Engineer: The starting design is an antibody Fv against copper-exporting P-type ATPase A from Candidatus Ornithobacterium hominis.

The target sequence, possibly a single domain, is: MTTKIYKINGMQCTGCADSIVENIKKIENVADANVDFDSKSMSITGSPDEEVIQKVVEGLGYSLQN

The starting Fv is: VH: QVQLLQGGAGLLKPSETLSLTCAVYGGSVSDIVLSWIRQPPGKGLEWIGEIKLPEHTNYNPSLESRISISVDTSKNQVFLRVRFVTAADTAVYFCSGKVFDYETYTLIYIWGQGTMVTVSS VL: DIVMTQSPLSLPVTPGEPASISCRSSQSLVYSNGRSDLVWYLQKPGQAPHLLIYLTSDRASGVPGRFSGSGSGTDFTLKISRVEVEDVGVYYCMQKSPNSLTFGQGTKLEIK

In silico complex, binder last:
């Protein structure tokens, strides 16, 4: 099982991190997810579709950084 | 299906406060990035600002000092206030929402019907 | 702030012919996986805008296949492979970043 790290733009509160985790965990093939507010990074464990991750994050009003 | 229905007063005098509502049906305001957008007669679209939960707003810098966007989650409604209106604020005002749909795995963009606001000169 | 510039501003087209609308941003819109949150809308008279394209190239549900979006960085394009009479209206590009949302000026597509 693989863990990937993403950088998130637009997080301005700690409750935003919790909201992102909650929504990412709804994606098919996500085993675990964590968001660190201070580093603005998210870890996702599993094999989810990368385009779906982007769309979920965009739907919450944030964006993924390369 | 998520729908946005707008309400609020359409005729104002200069210096009054514009107050508009956007009610969310078929979904939760907590799941939607909701923007207010306006369009003066015969002109293009201008973003006013947005709200996304938990309780975060972003405003168009040119309007920031005069606007506020708020939400009442118990009523599933979002509000726009624009203070000290002038004739330049005459426009159709739209609320617009962005939400991810977990059934189709797509982003959905929805718009209210628009509210014509006229500020007398 | 990010300025979006559309060209042309007026686009007369004969039905059955292709059309192309350009949208240029004042700053690079490159984000994750190379796809920018760049949106195309069509607004018909008296109506709210209708979504055509999101994330640069994804067609919205119910949008005919003759519409396609492309681009990256600062240059984005909406193409209509064969214009139909129902395509008349004003087309807007829109960029969405975490703290900013801006529209292009609009392109009025007309049947000539």
């Amino acid at each position: 099982m693989t863990t990937k790290i993403y950088k998130i733009n637009g997080m301005q509160c700690t409750g935003c991190a919790d909201s992102i985790v909650e929504n990412i965990k709804k994606i098919e093939n996500v085993a675990d997810a964590n968001v660190d507010f201070d580093s603005k990074s998210m870890s996702i464990t599993g094999s989810p579709d990368e385009e779906v991750i982007q769309k979920v994050v965009e739907g919450l009003g944030y964006s993924l950084q390369n | 299906q998520v729908q946005l229905l707008q309400g609020g007063a359409g005729l104002l005098k200069p210096s009054e406060t514009l107050s508009l509502t956007c009610a969310v049906y078929g979904g939760s305001v907590s799941d939607i990035v909701l923007s207010w957008i306006r369009q003066p007669p015969g002109k293009g679209l201008e973003w006013i600002g947005e709200i996304k939960l938990p309780e975060h707003t972003n405003y168009n810098p040119s309007l920031e000092s005069r606007i506020s966007i708020s939400v009442d989650t118990s009523k599933n409604q979002v509000f726009l206030r624009v203070r000290f209106v002038t004739a330049a604020d005459t426009a159709v005002y739209f609320c617009s929402g962005k939400v991810f749909d977990y059934e189709t795995y797509t982003l959905i963009y929805i718009w209210g019907q628009g509210t014509m606001v006229t500020v007398s000169s | 702030d990010i300025v979006m510039t559309q060209s042309p501003l007026s686009l007369p087209v004969t039905p059955g012919e292709p059309a192309s609308i350009s949208c240029r941003s004042s700053q690079s819109l490159v984000y994750s996986n190379g796809r920018s949150d760049l949106v195309w809308y069509l607004q018909k008279p008296g109506q709210a805008p209708h979504l055509l394209i999101y994330l640069t190239s994804d067609r919205a549900s119910g949008v005919p296949g003759r519409f396609s979006g492309s681009g990256s960085g600062t240059d984005f394009t909406l193409k209509i492979s064969r214009v139909e009479v129902e395509d008349v209206g004003v087309y807007y590009c829109m960029q969405k970043s975490p703290n900013s949302l801006t529209f292009g000026q609009g392109t009025k597509l007309e049947i000539k």

How does it sit?

Analyst: Every structure and binding outcome here is a computed prediction, with nothing measured. Numbering is sequential along each chain. Heavy-chain CDR-H2 lies against target Q12, G15, C16, G61 and Y62, while CDR-H3 covers the helical face around target N23, V52, K55 and V56. The light-chain loops meet target E51, K55 and E58 and reach toward N9.

Engineer: What does the swap heavy-chain H56Q do?

Analyst: The histidine rests against target Q12 and hydrogen-bonds to it. With glutamine, predicted binding is stronger, and this becomes the baseline. It keeps those contacts, bonds to the backbone of target G10 and Q12, and touches C16. A flexible amide probably reaches this loop's polar groups more easily than a ring.

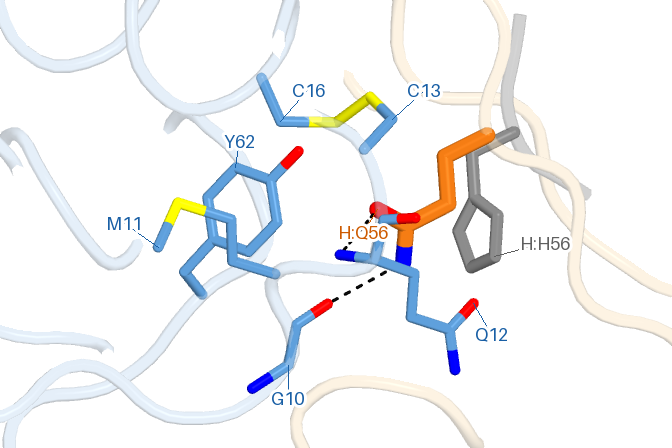
Heavy-chain H56Q beside target G10, Q12 and C16, with the old side chain gray, the new one orange and target residues blue. Throughout, dashed lines are the polar contacts of just the one model drawn; the discussion ignores those that don't recur across predictions.

Engineer: What about heavy-chain N58T/F100W?

Analyst: The asparagine grazes target Q12, and the phenylalanine lies on K55 and V56. Predicted affinity falls, so the baseline stays. Threonine makes no lasting contact. Tryptophan adds target V52, but heavy-chain Y102 loses target V56 and heavy-chain Q56 loses a backbone bond. Crowding is possible, though either swap could be responsible.

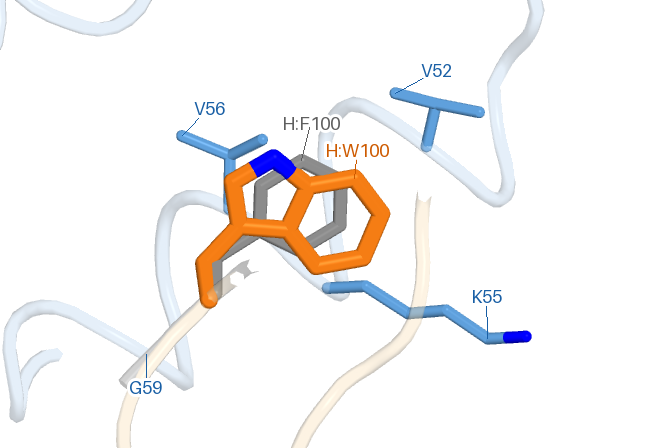
Heavy-chain F100W with target V52, K55 and V56.

Engineer: And heavy-chain K98V with light-chain G34R?

Analyst: The lysine makes a salt bridge and a backbone hydrogen bond with target E58; the glycine has no stable partner. The pair is predicted to be advantageous and is carried forward. Valine only brushes target G59, while arginine pairs with E50 and lies along Q54 and L64. That added reach may outweigh the lost bridge.

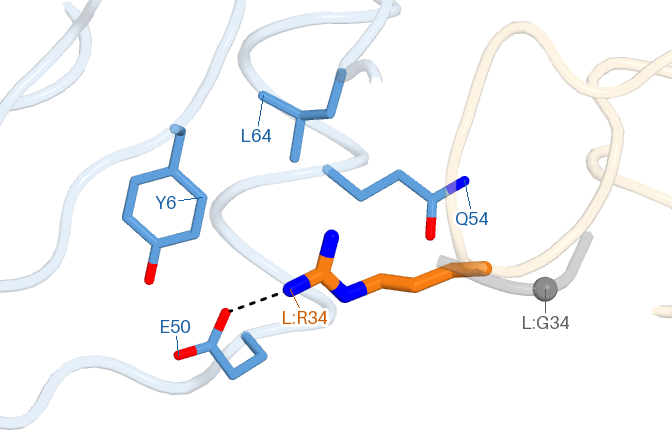
Light-chain G34R with target E50, Q54 and L64.

Engineer: How does heavy-chain K52S/Q56D/N58Y fare?

Analyst: The lysine bonds to target G61's backbone and leans on Y62, the glutamine holds G10 and Q12, and the asparagine skims Q12. Predicted binding is much weaker. Tyrosine bonds to target G10 and Q12, and aspartate to Y62, but the backbone bonds to G61 and Q12 disappear. Serine is probably too short to replace lysine.

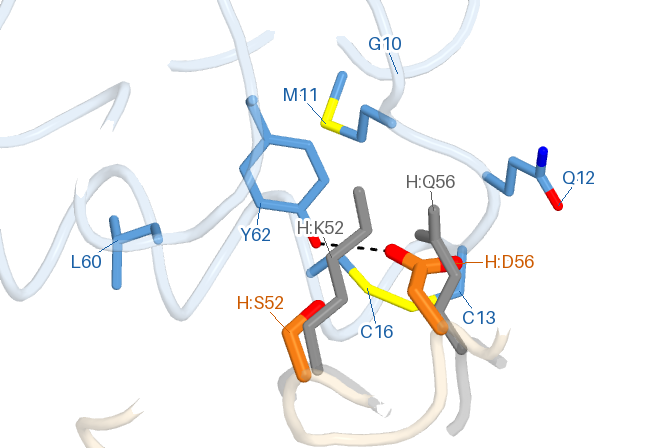
Heavy-chain K52S/Q56D with target Q12, C16 and Y62.

Engineer: What happens with heavy-chain L53H/V99W/Y105E?

Analyst: The leucine lightly touches target C16, S19, L60 and Y62, the valine grazes G59, and the tyrosine rests on V52. Predicted affinity rises, and all three join the baseline. Histidine settles against target C13, G15 and C16 and bonds to G15's backbone. Tryptophan still only grazes target G59, and glutamate keeps V52 while sitting near the like-charged E28. Histidine's polar ring looks the likeliest contributor, but no candidate isolates it.

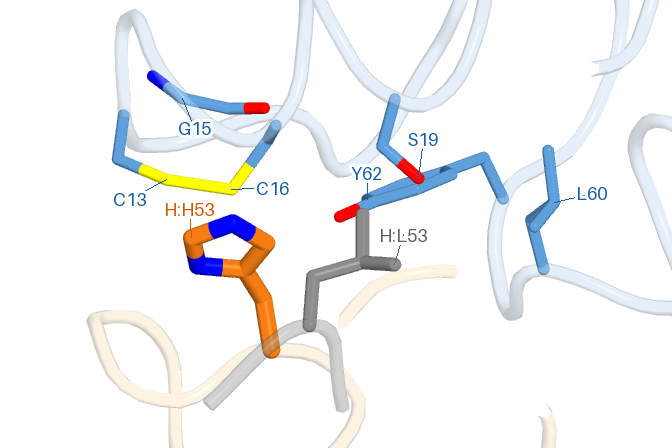
Heavy-chain L53H with target C13, G15 and C16.

Engineer: What about light-chain S32Q/L55K?

Analyst: The serine just reaches target N66, and the leucine lies against target K55. This is predicted to be severely damaging. Glutamine bonds to target N66 and the new lysine forms a salt bridge with target E58, yet the packing on target K55 is gone. That nonpolar contact may matter more than the added polar ones.

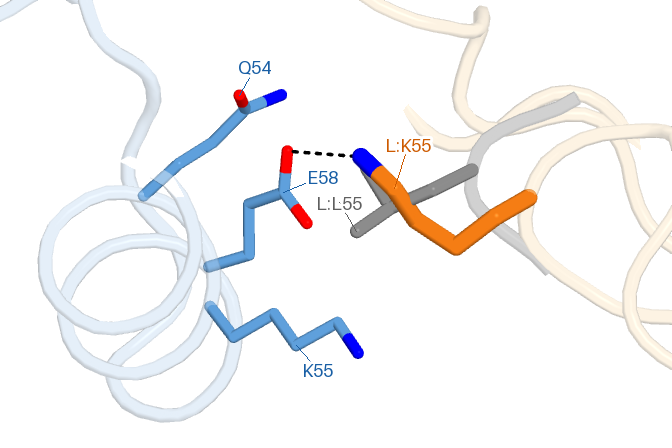
Light-chain L55K with target Q54, K55 and E58.

Engineer: And heavy-chain Y102F with light-chain Y31R?

Analyst: The heavy-chain tyrosine hydrogen-bonds to target N23 and covers K26 and V56; the light-chain one skims target N9 and L64. Predicted affinity is about unchanged, so the baseline stays. Phenylalanine touches the same three residues without hydrogen bonds, and arginine makes little contact. The hydroxyl appears dispensable.

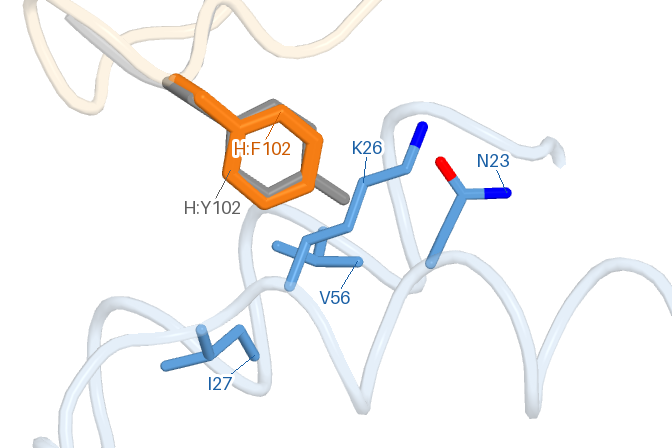
Heavy-chain Y102F with target N23, K26 and V56.

Engineer: How about heavy-chain F100G with light-chain Y54R/L55Y?

Analyst: The phenylalanine covers target V52, K55 and V56. The leucine also presses on target K55, which the tyrosine brushes. This candidate is far less likely to bind, by the model. No reliable pose emerges, so there are no contacts to read. Removing a central aromatic ring is one plausible cause.

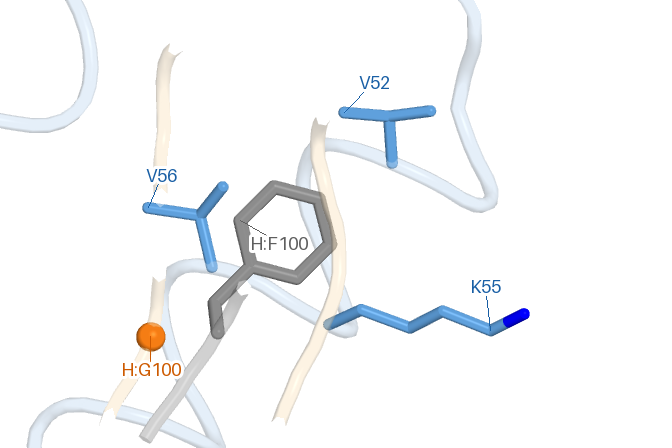
Heavy-chain F100G laid onto the baseline's pose, with target V52, K55 and V56.

Engineer: What does light-chain K96L do?

Analyst: The lysine makes only glancing contact with target E58. Predicted affinity falls sharply, and the Fv cannot be placed with confidence. So slight a contact does not explain the drop, though a positive charge near that glutamate may matter.

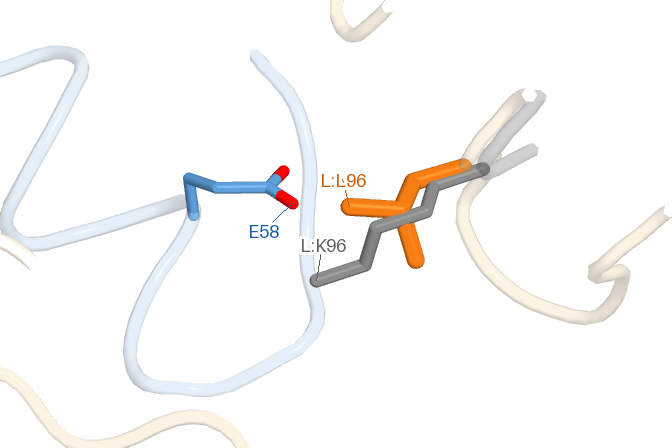
Light-chain K96L laid onto the baseline's pose, with target E58.

Engineer: And heavy-chain E55R/Y102F with light-chain Y31R?

Analyst: The glutamate touches target C13, the heavy-chain tyrosine bonds to target N23, and the light-chain tyrosine is peripheral. The set is predicted to be tolerated, without gain, and is not kept. Phenylalanine preserves the ring packing. The heavy-chain arginine loses contact, while the light-chain one pairs with target E58, so gains and losses may cancel.

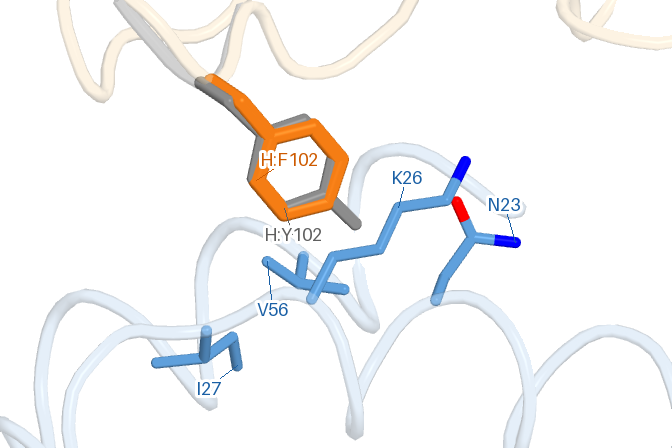
Heavy-chain Y102F beside target N23, K26, I27 and V56.

Engineer: What comes of heavy-chain L107E/Y109Q?

Analyst: The leucine sits against target K55 and E58, while the tyrosine has no persistent contact. The pair is expected to reduce affinity greatly, and no dependable pose results. A carboxylate replacing leucine could both lose packing and repel target E58, though the tyrosine might also support the loop.

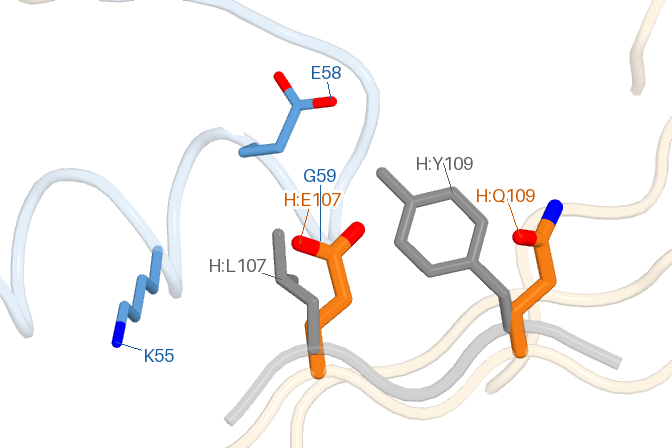
Heavy-chain L107E/Y109Q laid onto the baseline's pose, with target K55, E58 and G59.

Engineer: How does heavy-chain K52N/E55H fare?

Analyst: The lysine holds target G61 and Y62, and the glutamate touches C13. Predicted binding is far weaker. Asparagine bonds to target L60's backbone instead, and histidine finds no partner. Both candidates that shorten this lysine do badly, suggesting its reach or charge matters, although neither changes it alone.

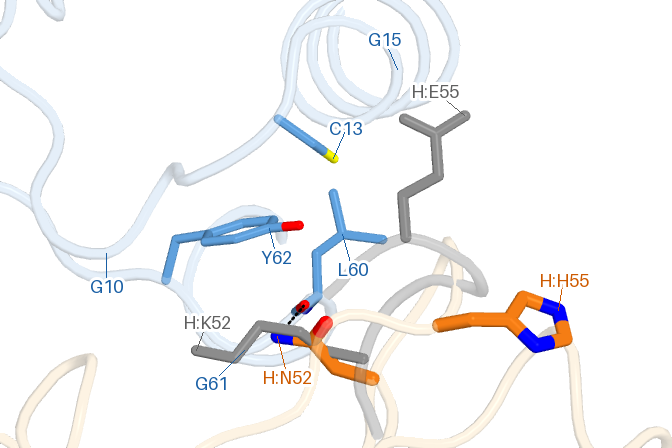
Heavy-chain K52N/E55H with target C13, L60, G61 and Y62.

Engineer: What about light-chain P98R?

Analyst: The proline rests on target N9. Predicted affinity holds about level, and the baseline stays. Arginine makes no stable contact, while light-chain K96 picks up target G61. The proline's contact seems to contribute little.

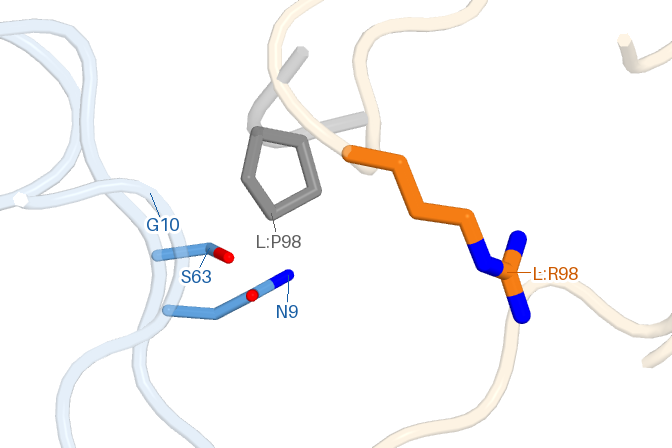
Light-chain P98R with target N9, G10 and S63.

Engineer: And heavy-chain Y102K with light-chain D58F?

Analyst: The tyrosine engages target N23, K26 and V56, and the aspartate forms a salt bridge with target K55. This is predicted to be damaging. The new lysine only bonds to target K26's backbone, and phenylalanine lies on target E51 and K55. Losing the ring, the charge pair or both could explain it.

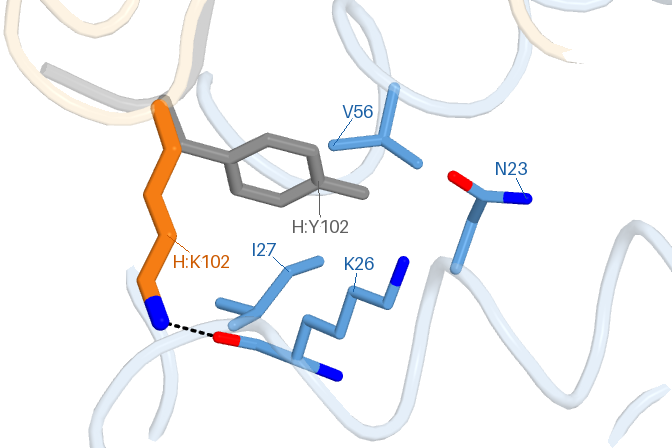
Heavy-chain Y102K with target N23, K26 and V56.

Engineer: What happens with heavy-chain V33A/N58Y?

Analyst: The valine meets target L60, and the asparagine grazes Q12. Predicted binding is weaker. Alanine scarcely reaches target L60. Tyrosine bonds to target Q12, but heavy-chain Q56 loses its bond to that side chain, so reduced hydrophobic packing may go uncompensated.

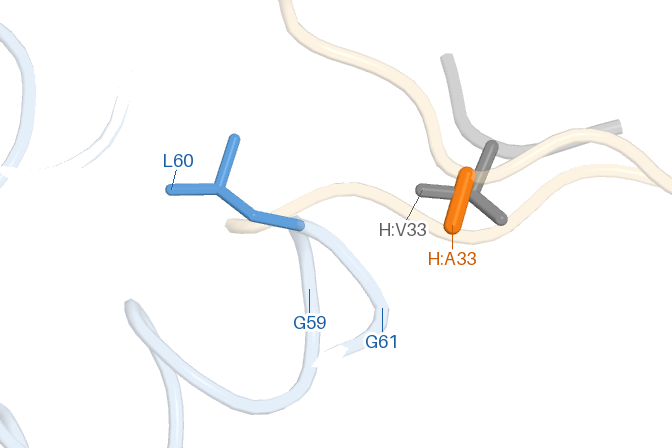
Heavy-chain V33A with target G59, L60 and G61.

Engineer: How about light-chain Y31E/R34M?

Analyst: The tyrosine skims target N9 and L64. In this baseline, the arginine lies along target Q54 and L64 and bonds to N66. The pair is predicted to be tolerated, with no advantage, and is not kept. Glutamate barely engages, while methionine covers target Y6, Q54 and L64. A long side chain may count for more here than charge.

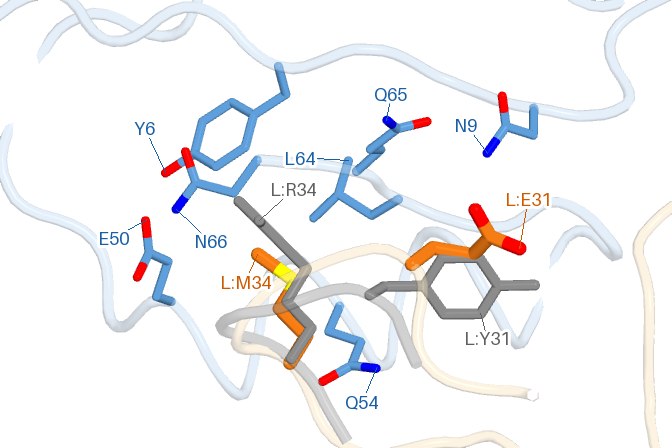
Light-chain Y31E/R34M with target Y6, Q54, L64 and Q65.

Engineer: What does light-chain K96Y do?

Analyst: This is again the lysine at the edge of target E58. With tyrosine, the design is much less likely to bind, by the model, and has no trustworthy pose. Leucine and tyrosine differ in shape but are both uncharged, which points toward charge as the cause.

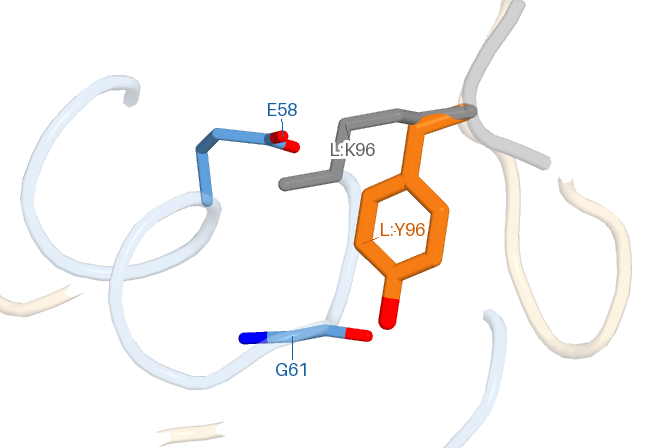
Light-chain K96Y laid onto the baseline's pose, with target E58 and G61.

Engineer: And light-chain K96R?

Analyst: It replaces the same lysine near target E58. Predicted binding is about the same, so the baseline stands. Arginine hydrogen-bonds to that glutamate's backbone. Of the three replacements, only the positive one is tolerated, supporting an electrostatic role.

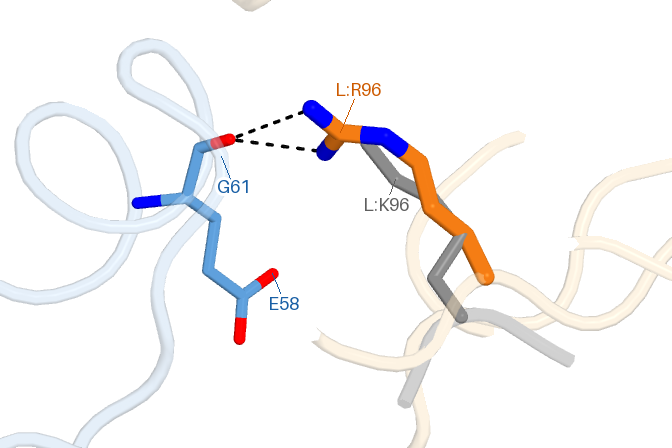
Light-chain K96R with target E58 and G61.

Engineer: Which design comes out best overall?

Analyst: The one carrying heavy-chain L53H/H56Q/K98V/V99W/Y105E and light-chain G34R. Its predicted binding is far stronger than the starting design's, and its interface is modelled with confidence.

Its sequence is: VH: QVQLLQGGAGLLKPSETLSLTCAVYGGSVSDIVLSWIRQPPGKGLEWIGEIKHPEQTNYNPSLESRISISVDTSKNQVFLRVRFVTAADTAVYFCSGVWFDYETETLIYIWGQGTMVTVSS VL: DIVMTQSPLSLPVTPGEPASISCRSSQSLVYSNRRSDLVWYLQKPGQAPHLLIYLTSDRASGVPGRFSGSGSGTDFTLKISRVEVEDVGVYYCMQKSPNSLTFGQGTKLEIK

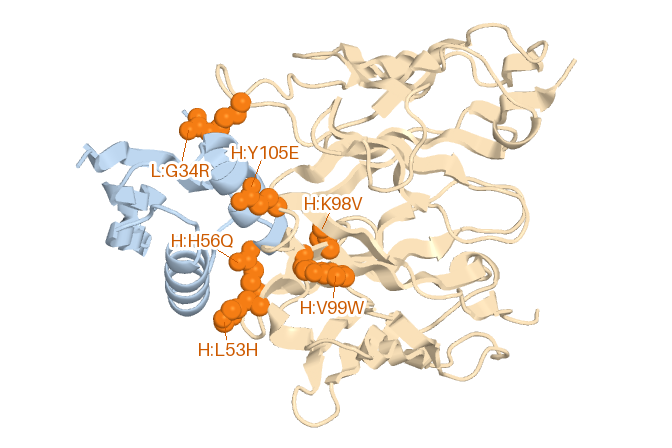
The whole final complex, with the target pale blue, the binder pale orange and side chains that differ from the start as orange spheres.

Engineer: What does this target want from a binder?

Analyst: Along target G10 to C16, the predictions favor polar side chains that bond to backbone: glutamine at heavy-chain 56, the only gain from a lone swap, and probably histidine at heavy-chain 53. Nearby, they favor keeping heavy-chain K52 against target G61 and Y62.

On the helices, they favor nonpolar packing from heavy-chain V33, F100 and L107 and light-chain L55, with an aromatic ring at heavy-chain 102. A long side chain at light-chain 34 suits target Q54 and L64. These preferences are inferred from combined swaps, whereas single swaps support a positive charge at light-chain 96.

The predictions argue against neutralizing that charge, shortening heavy-chain K52, or replacing those nonpolar and aromatic residues with small or charged ones. An extra salt bridge to target E58 does not by itself signal stronger predicted binding.